# Mutating a minibinder against ribosomal protein L7ae

The starting design was a helical minibinder of 71 residues that laid its second and third helices against a mostly helical face of its target, the 50S ribosomal protein L7ae from Bacillota. All structures and binding effects here were model predictions, and experiments might show something different.

Target sequence: MKNRNSEAGKFYSYLGLAMRAGRVVSGEDAVESAARRGKVQLLIVAEDASENTRRKFSALARSYRIPEVISGKKELLGQAMGRAPRAVVGVTDRGFARMLSESVQGSVQENDEE

Starting design: SEEELDEGLTWLERMDKVIAILEEHRGDPALYRRMIEKALEHTAKLDGKTRAEAREIMAELLAEVRALAAQ

On binder helix 2, Trp11, Leu12, Met15 and Ile19 covered a patch around the target's Tyr14, Leu17 and Met99. Helix 3 ran past the target's Ala21, Gly95 and Phe96. Around these contacts, the binder's Asp16, Glu23 and Asp47 formed salt bridges with the target's Lys10, Arg20 and Arg94, respectively. Each step mutated the running best, initially the starting design.

## Step 1: L12F and Y32F

Binder Leu12, on helix 2, touched the target's Tyr14, Met99 and Glu102, while Tyr32, on helix 3, hydrogen-bonded to target Arg20. Against the running best, the variant with phenylalanine at both positions lost on predicted affinity. It could not be placed reliably on the target. Crowding at position 12 or the missing hydroxyl at 32 may have contributed.

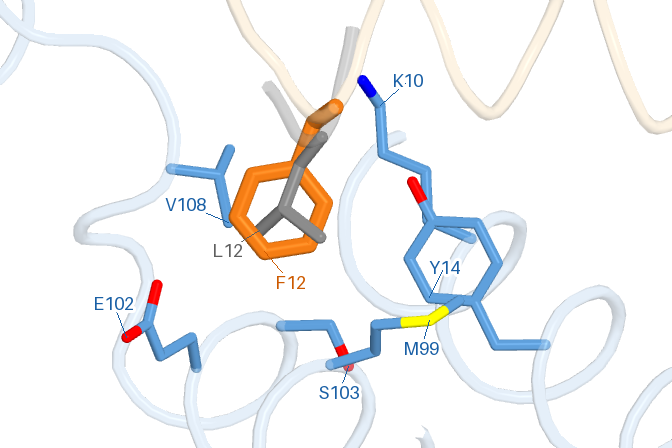
L12F near target Tyr14, Met99 and Glu102, with the old side chain gray, the new one orange and target residues blue. Only one of the repeated predictions is pictured each time, with dashes for its possible hydrogen bonds; the discussion ignores those that don't recur across predictions.

## Step 2: D16Y

Asp16, on binder helix 2, paired with target Lys10 and hydrogen-bonded to target Tyr14. With tyrosine there, the binder was predicted to be far looser than the running best. Its placement became uncertain, plausibly because a bulky, neutral ring could not reproduce the carboxylate's polar contacts.

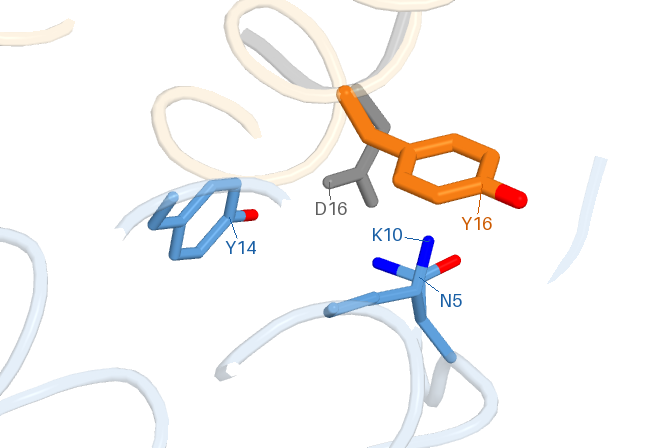
D16Y laid onto the earlier design's pose, beside target Lys10 and Tyr14.

## Step 3: D47Q

Asp47, in the loop after binder helix 3, lay against target Arg94 in a salt bridge. The D47Q variant was expected to bind much less strongly. No dependable complex emerged. Glutamine is longer and uncharged, so it may have weakened the attraction or altered the loop.

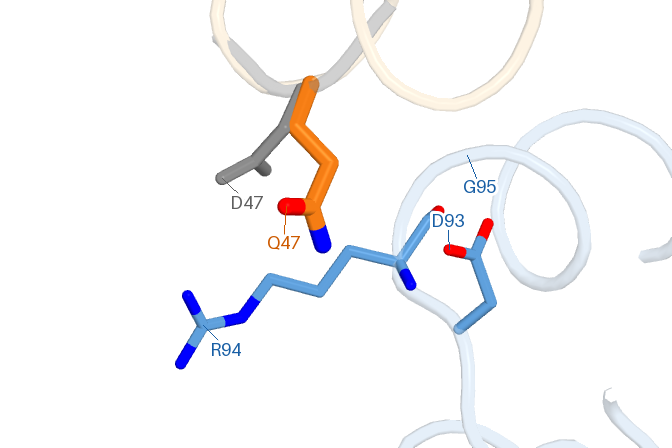
D47Q laid onto the earlier design's pose, beside target Asp93, Arg94 and Gly95.

## Step 4: T43M

Thr43, on binder helix 3, touched only target Phe96. As a variant of the running best, T43M was a far stronger predicted binder, and it was carried forward. Methionine reached the target's Gly95 and Met99 as well as Phe96, and binder Thr10 picked up target Glu110. A flexible, nonpolar side chain probably suited this hydrophobic patch better than threonine's hydroxyl.

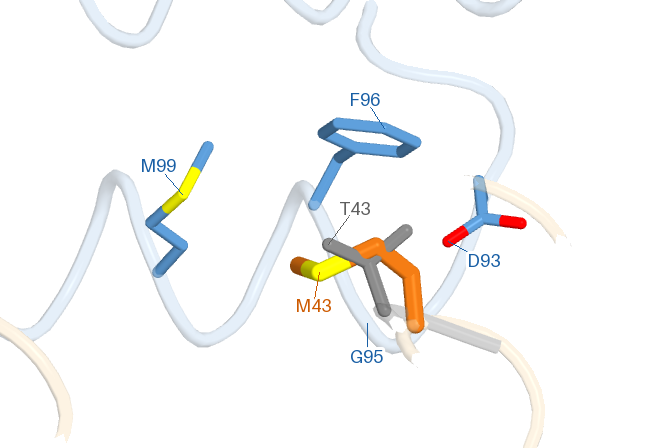
T43M beside target Gly95, Phe96 and Met99.

## Step 5: M43V and R55Y

Binder Met43 covered target Gly95, Phe96 and Met99, while Arg55, on helix 4, paired with target Glu113. Against the running best, the double variant roughly tied on predicted affinity and was not kept.

Val43 retained Gly95 and Phe96, Tyr55 made no lasting contact, and binder Thr10, Leu12 and Leu40 lost some packing. Valine is about the size of threonine, so the tie hinted that nonpolar character mattered more than length at 43, although R55Y clouded the comparison.

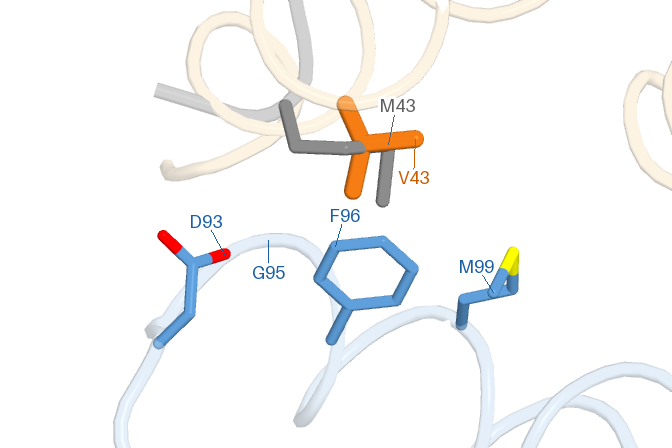
M43V beside target Gly95, Phe96 and Met99.

## Step 6: L12Q

Binder Leu12 nestled among target Tyr14, Met99 and Glu102, with a backbone hydrogen bond to Tyr14. Glutamine left the binder far looser than the running best in the prediction. The variant had no well-defined position, possibly because burying a polar amide against an aromatic ring and a methionine was costly.

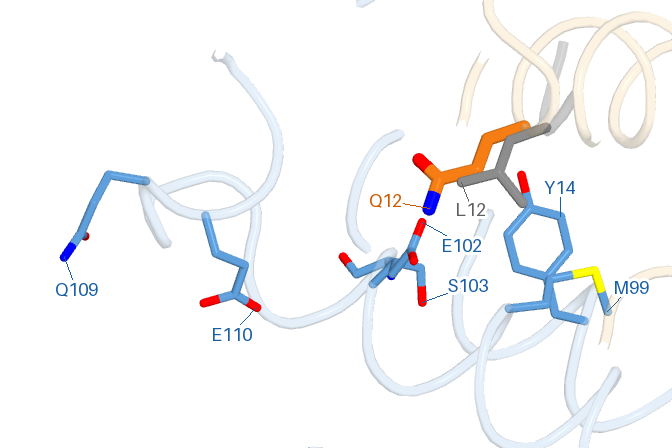
L12Q near target Tyr14, Met99 and Glu102.

## Step 7: T50Q

Thr50, in the loop before binder helix 4, only grazed target Arg98. The T50Q variant was expected to bind much less strongly, and it could not be positioned with confidence. So faint a contact did not explain the loss; threonine may have helped shape the loop.

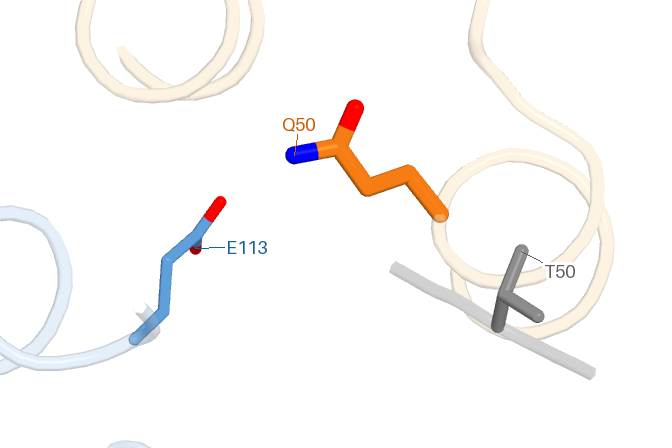
T50Q laid onto the earlier design's pose, with target Glu113.

## Step 8: L12V

Valine replaced binder Leu12 at its site among target Tyr14, Met99 and Glu102. This variant of the running best was a far weaker predicted binder, with no reliable bound arrangement. Being hydrophobic was apparently not enough here: valine has less reach than leucine and is less suited to a helix.

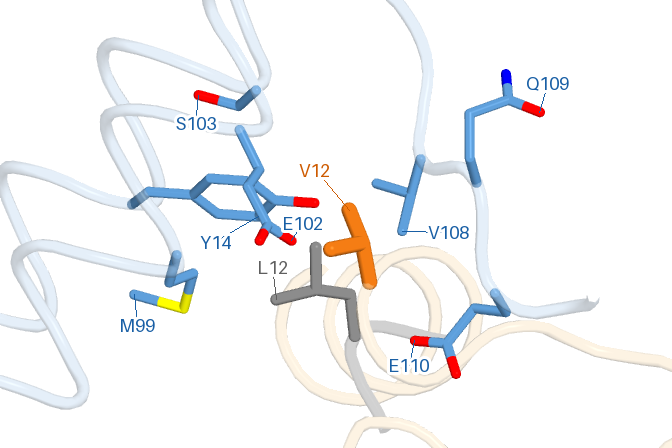
L12V near target Tyr14, Met99 and Glu102.

## Step 9: D47L

The binder's loop residue Asp47 still formed its salt bridge with target Arg94. Against the running best, D47L lost heavily on predicted affinity, and its placement was unresolved. Together with D47Q, this suggested that the loop depended on aspartate's charge or compact shape.

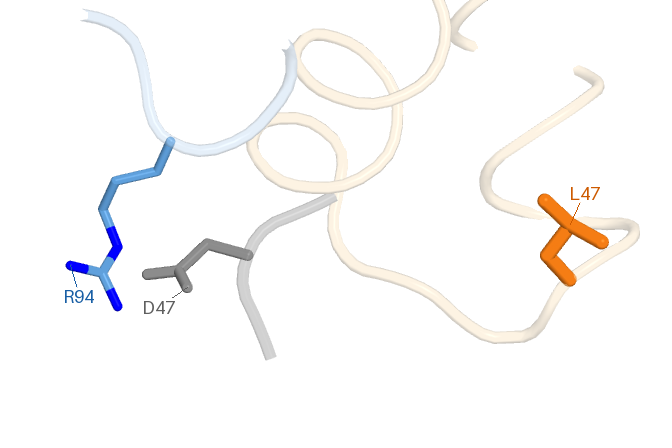
D47L laid onto the earlier design's pose, beside target Arg94.

## Step 10: Y32D

Tyr32, on binder helix 3, rested against target Arg20 and hydrogen-bonded to it. With aspartate there, the binder was predicted to be tighter, and Y32D joined T43M in the running best. Asp32 formed a salt bridge with Arg20. The complementary charge may have helped, but so might removing the bulky ring.

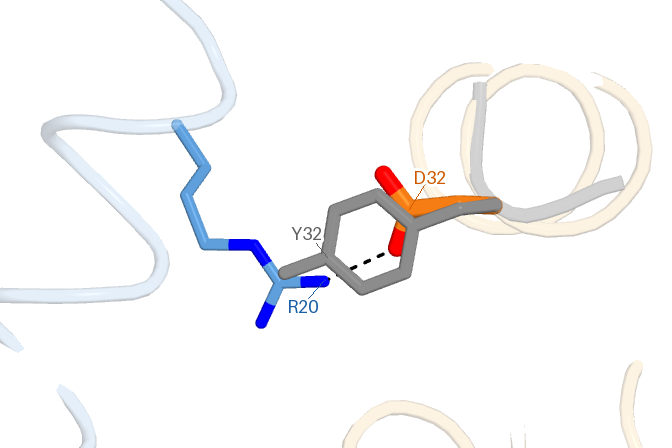
Y32D beside target Arg20.

## Step 11: L12F and R55P

Binder Leu12 now touched target Ser103 as well as Tyr14, Met99 and Glu102, and binder Arg55 paired with target Glu114. The double variant was expected to bind less strongly.

Phe12 kept leucine's contacts, while Pro55 lost the salt bridge and may have disturbed helix 4. Both variants containing L12F had fallen behind, but neither isolated it.

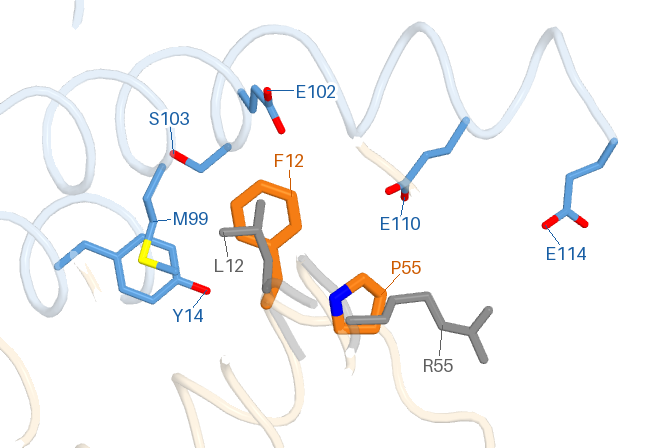
L12F and R55P with target Tyr14, Met99, Glu102 and Glu114.

## Step 12: K49M

Binder Lys49, in the loop after helix 3, hydrogen-bonded through its backbone to target Arg98. As a variant of the running best, K49M was predicted to be about equally effective and was not kept. Met49 preserved the bond, and binder Arg26 gained contact with target Arg20. The side chain probably mattered little because the main chain made the interaction.

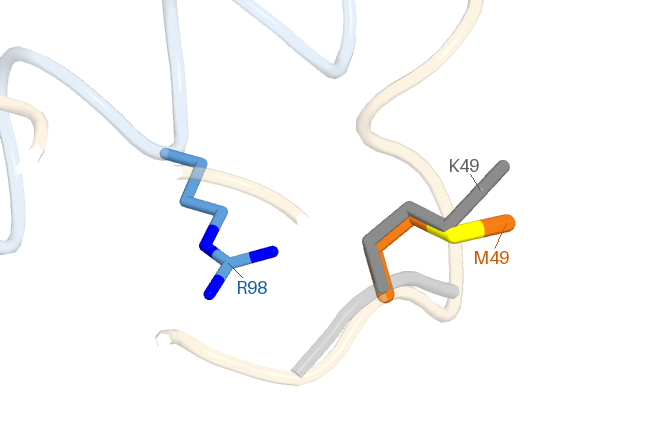
K49M beside target Arg98.

## Step 13: D16P and A52G

Binder Asp16 held target Lys10 and Tyr14, whereas Ala52, on helix 4, had no persistent target contact. Against the running best, the double variant lost heavily on computed affinity.

Pro16 still touched Tyr14 but made neither polar bond. Binder Leu12 lost its packing against Tyr14, though binder Arg26 met target Arg20. The lost bonds echoed D16Y, but proline and glycine both destabilize helices, so either mutation could have contributed.

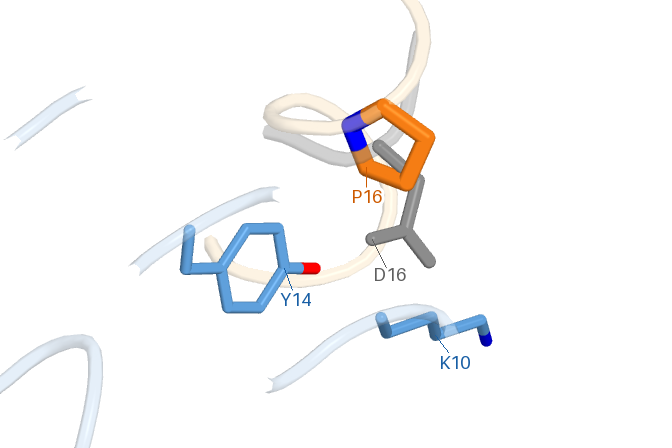
D16P beside target Lys10 and Tyr14.

## Step 14: E23A

Glu23, on binder helix 2, formed a salt bridge with target Arg20. With alanine there, the binder was modelled as far looser than the running best, and no trustworthy complex resulted. Binder Asp32, which paired with the same arginine, apparently could not stand in for the glutamate.

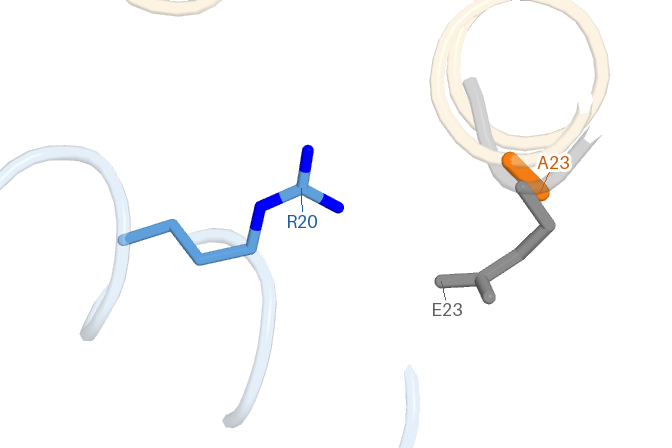
E23A beside target Arg20.

## Step 15: L40V and M43Q

On binder helix 3, Leu40 touched target Ala21, Arg23 and Phe96, and Met43 covered target Gly95, Phe96 and Met99. The double variant was expected to bind much less strongly, and its position was uncertain. A polar amide on the hydrophobic patch was a plausible cause, though its effect could not be separated from that of L40V.

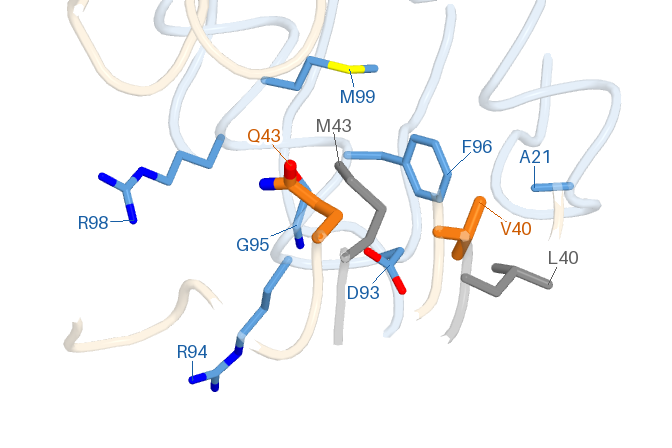
L40V and M43Q laid onto the earlier design's pose, near target Ala21, Gly95, Phe96 and Met99.

## Step 16: W11Y

Trp11, on binder helix 2, lay against target Arg98, Met99 and Glu102 and hydrogen-bonded to the last. W11Y was about as effective a predicted binder as the running best and was not adopted.

Tyr11 kept Met99, Glu102 and the hydrogen bond but lost Arg98. The binder's Leu12 and Met43 also slipped from Glu102 and Met99, respectively. An aromatic ring bearing a hydrogen-bond donor seemed sufficient.

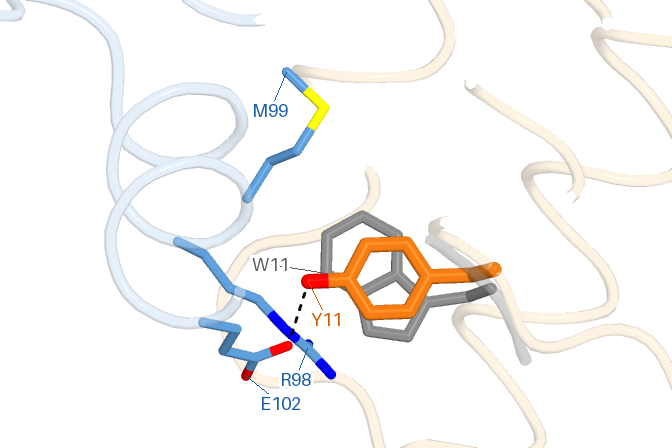
W11Y beside target Arg98, Met99 and Glu102.

## Step 17: D32I

Isoleucine replaced binder Asp32, a salt-bridge partner of target Arg20. Against the running best, D32I roughly tied on predicted affinity, so aspartate stayed. Ile32 only brushed Arg20. The bridge therefore looked dispensable, and the gain from Y32D may have owed more to removing tyrosine than to adding charge.

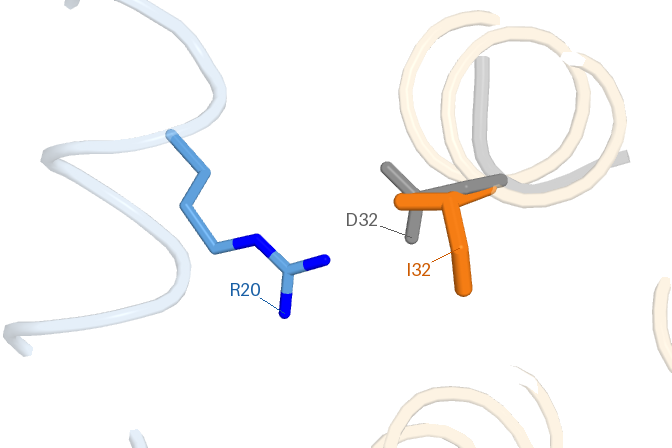
D32I beside target Arg20.

## Step 18: L40T and L46V

On binder helix 3, Leu40 contacted target Ala21, Arg23 and Phe96, while Leu46 touched target Gly95 and made a backbone hydrogen bond to target Arg98. With both mutations, the binder was predicted to be tighter and became the running best.

Thr40 only skimmed its neighbours on the target, and Val46 kept leucine's contacts. Binder Arg51 gained target Gln109, while binder Asp47 lost its salt bridge to target Arg94. These contacts did not readily explain the gain, and neither mutation was tested alone.

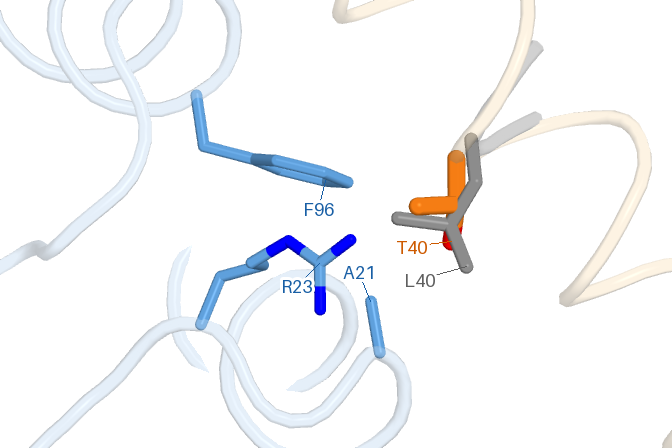
L40T beside target Ala21, Arg23 and Phe96.

## Step 19: I36W

Ile36, on binder helix 3, sat against target Arg20 and Ala21. The I36W variant was expected to bind much less strongly. Tryptophan kept both contacts and added target Leu17; binder Asp47 regained its bridge, and binder Arg51 lost target Gln109. The extra contacts did not account for the loss, but the large ring may have strained the fit.

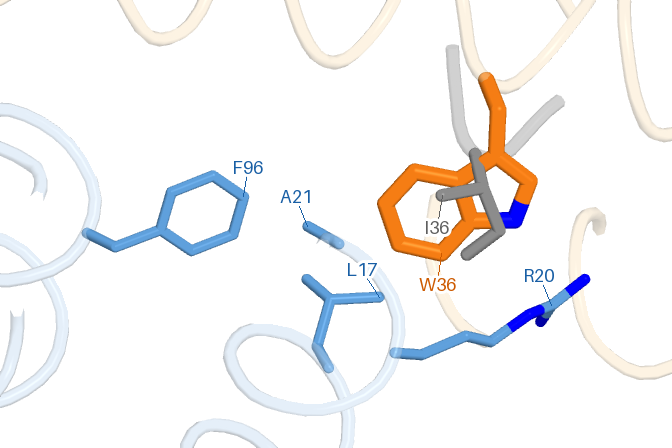
I36W among target Leu17, Arg20, Ala21 and Phe96.

## The design with Y32D, L40T, T43M and L46V

The overall best came from step 18. Its predicted binding was far stronger than that of the starting design, and its interface was modelled with confidence.

Final design: SEEELDEGLTWLERMDKVIAILEEHRGDPALDRRMIEKATEHMAKVDGKTRAEAREIMAELLAEVRALAAQ

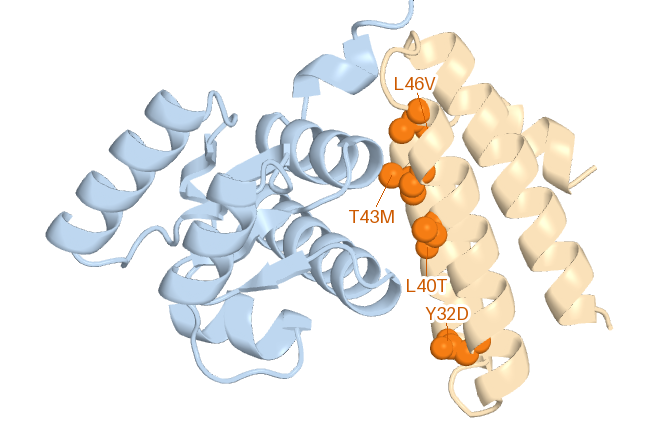
The final complex, with the target pale blue, the binder pale orange and side chains that differ from the start as orange spheres.

## What the predictions favored

The predictions favored a closely fitted nonpolar centre over the target's Tyr14, Leu17, Phe96 and Met99. On the binder, this meant leucine at 12, tryptophan or tyrosine at 11, and methionine, or possibly valine, at 43. Binder Met15 and Ile19 also lined this surface but were never varied. Threonine at 40 and valine at 46 were favored as a pair.

At the rim, the target's Lys10, Arg20 and Arg94 were best met by the binder's acidic Asp16, Glu23 and Asp47, although Asp47 ended up touching Arg94 without a salt bridge. Binder position 32 did as well with isoleucine as with aspartate, and positions 46 and 49 held target Arg98 through their backbones while accepting other side chains.

The binder mutations to avoid, by these predictions, were removing the acids at 16, 23 or 47, putting a polar or shorter residue at 12, placing a bulky ring at 36, replacing Thr50 with glutamine and, less certainly, making 43 polar.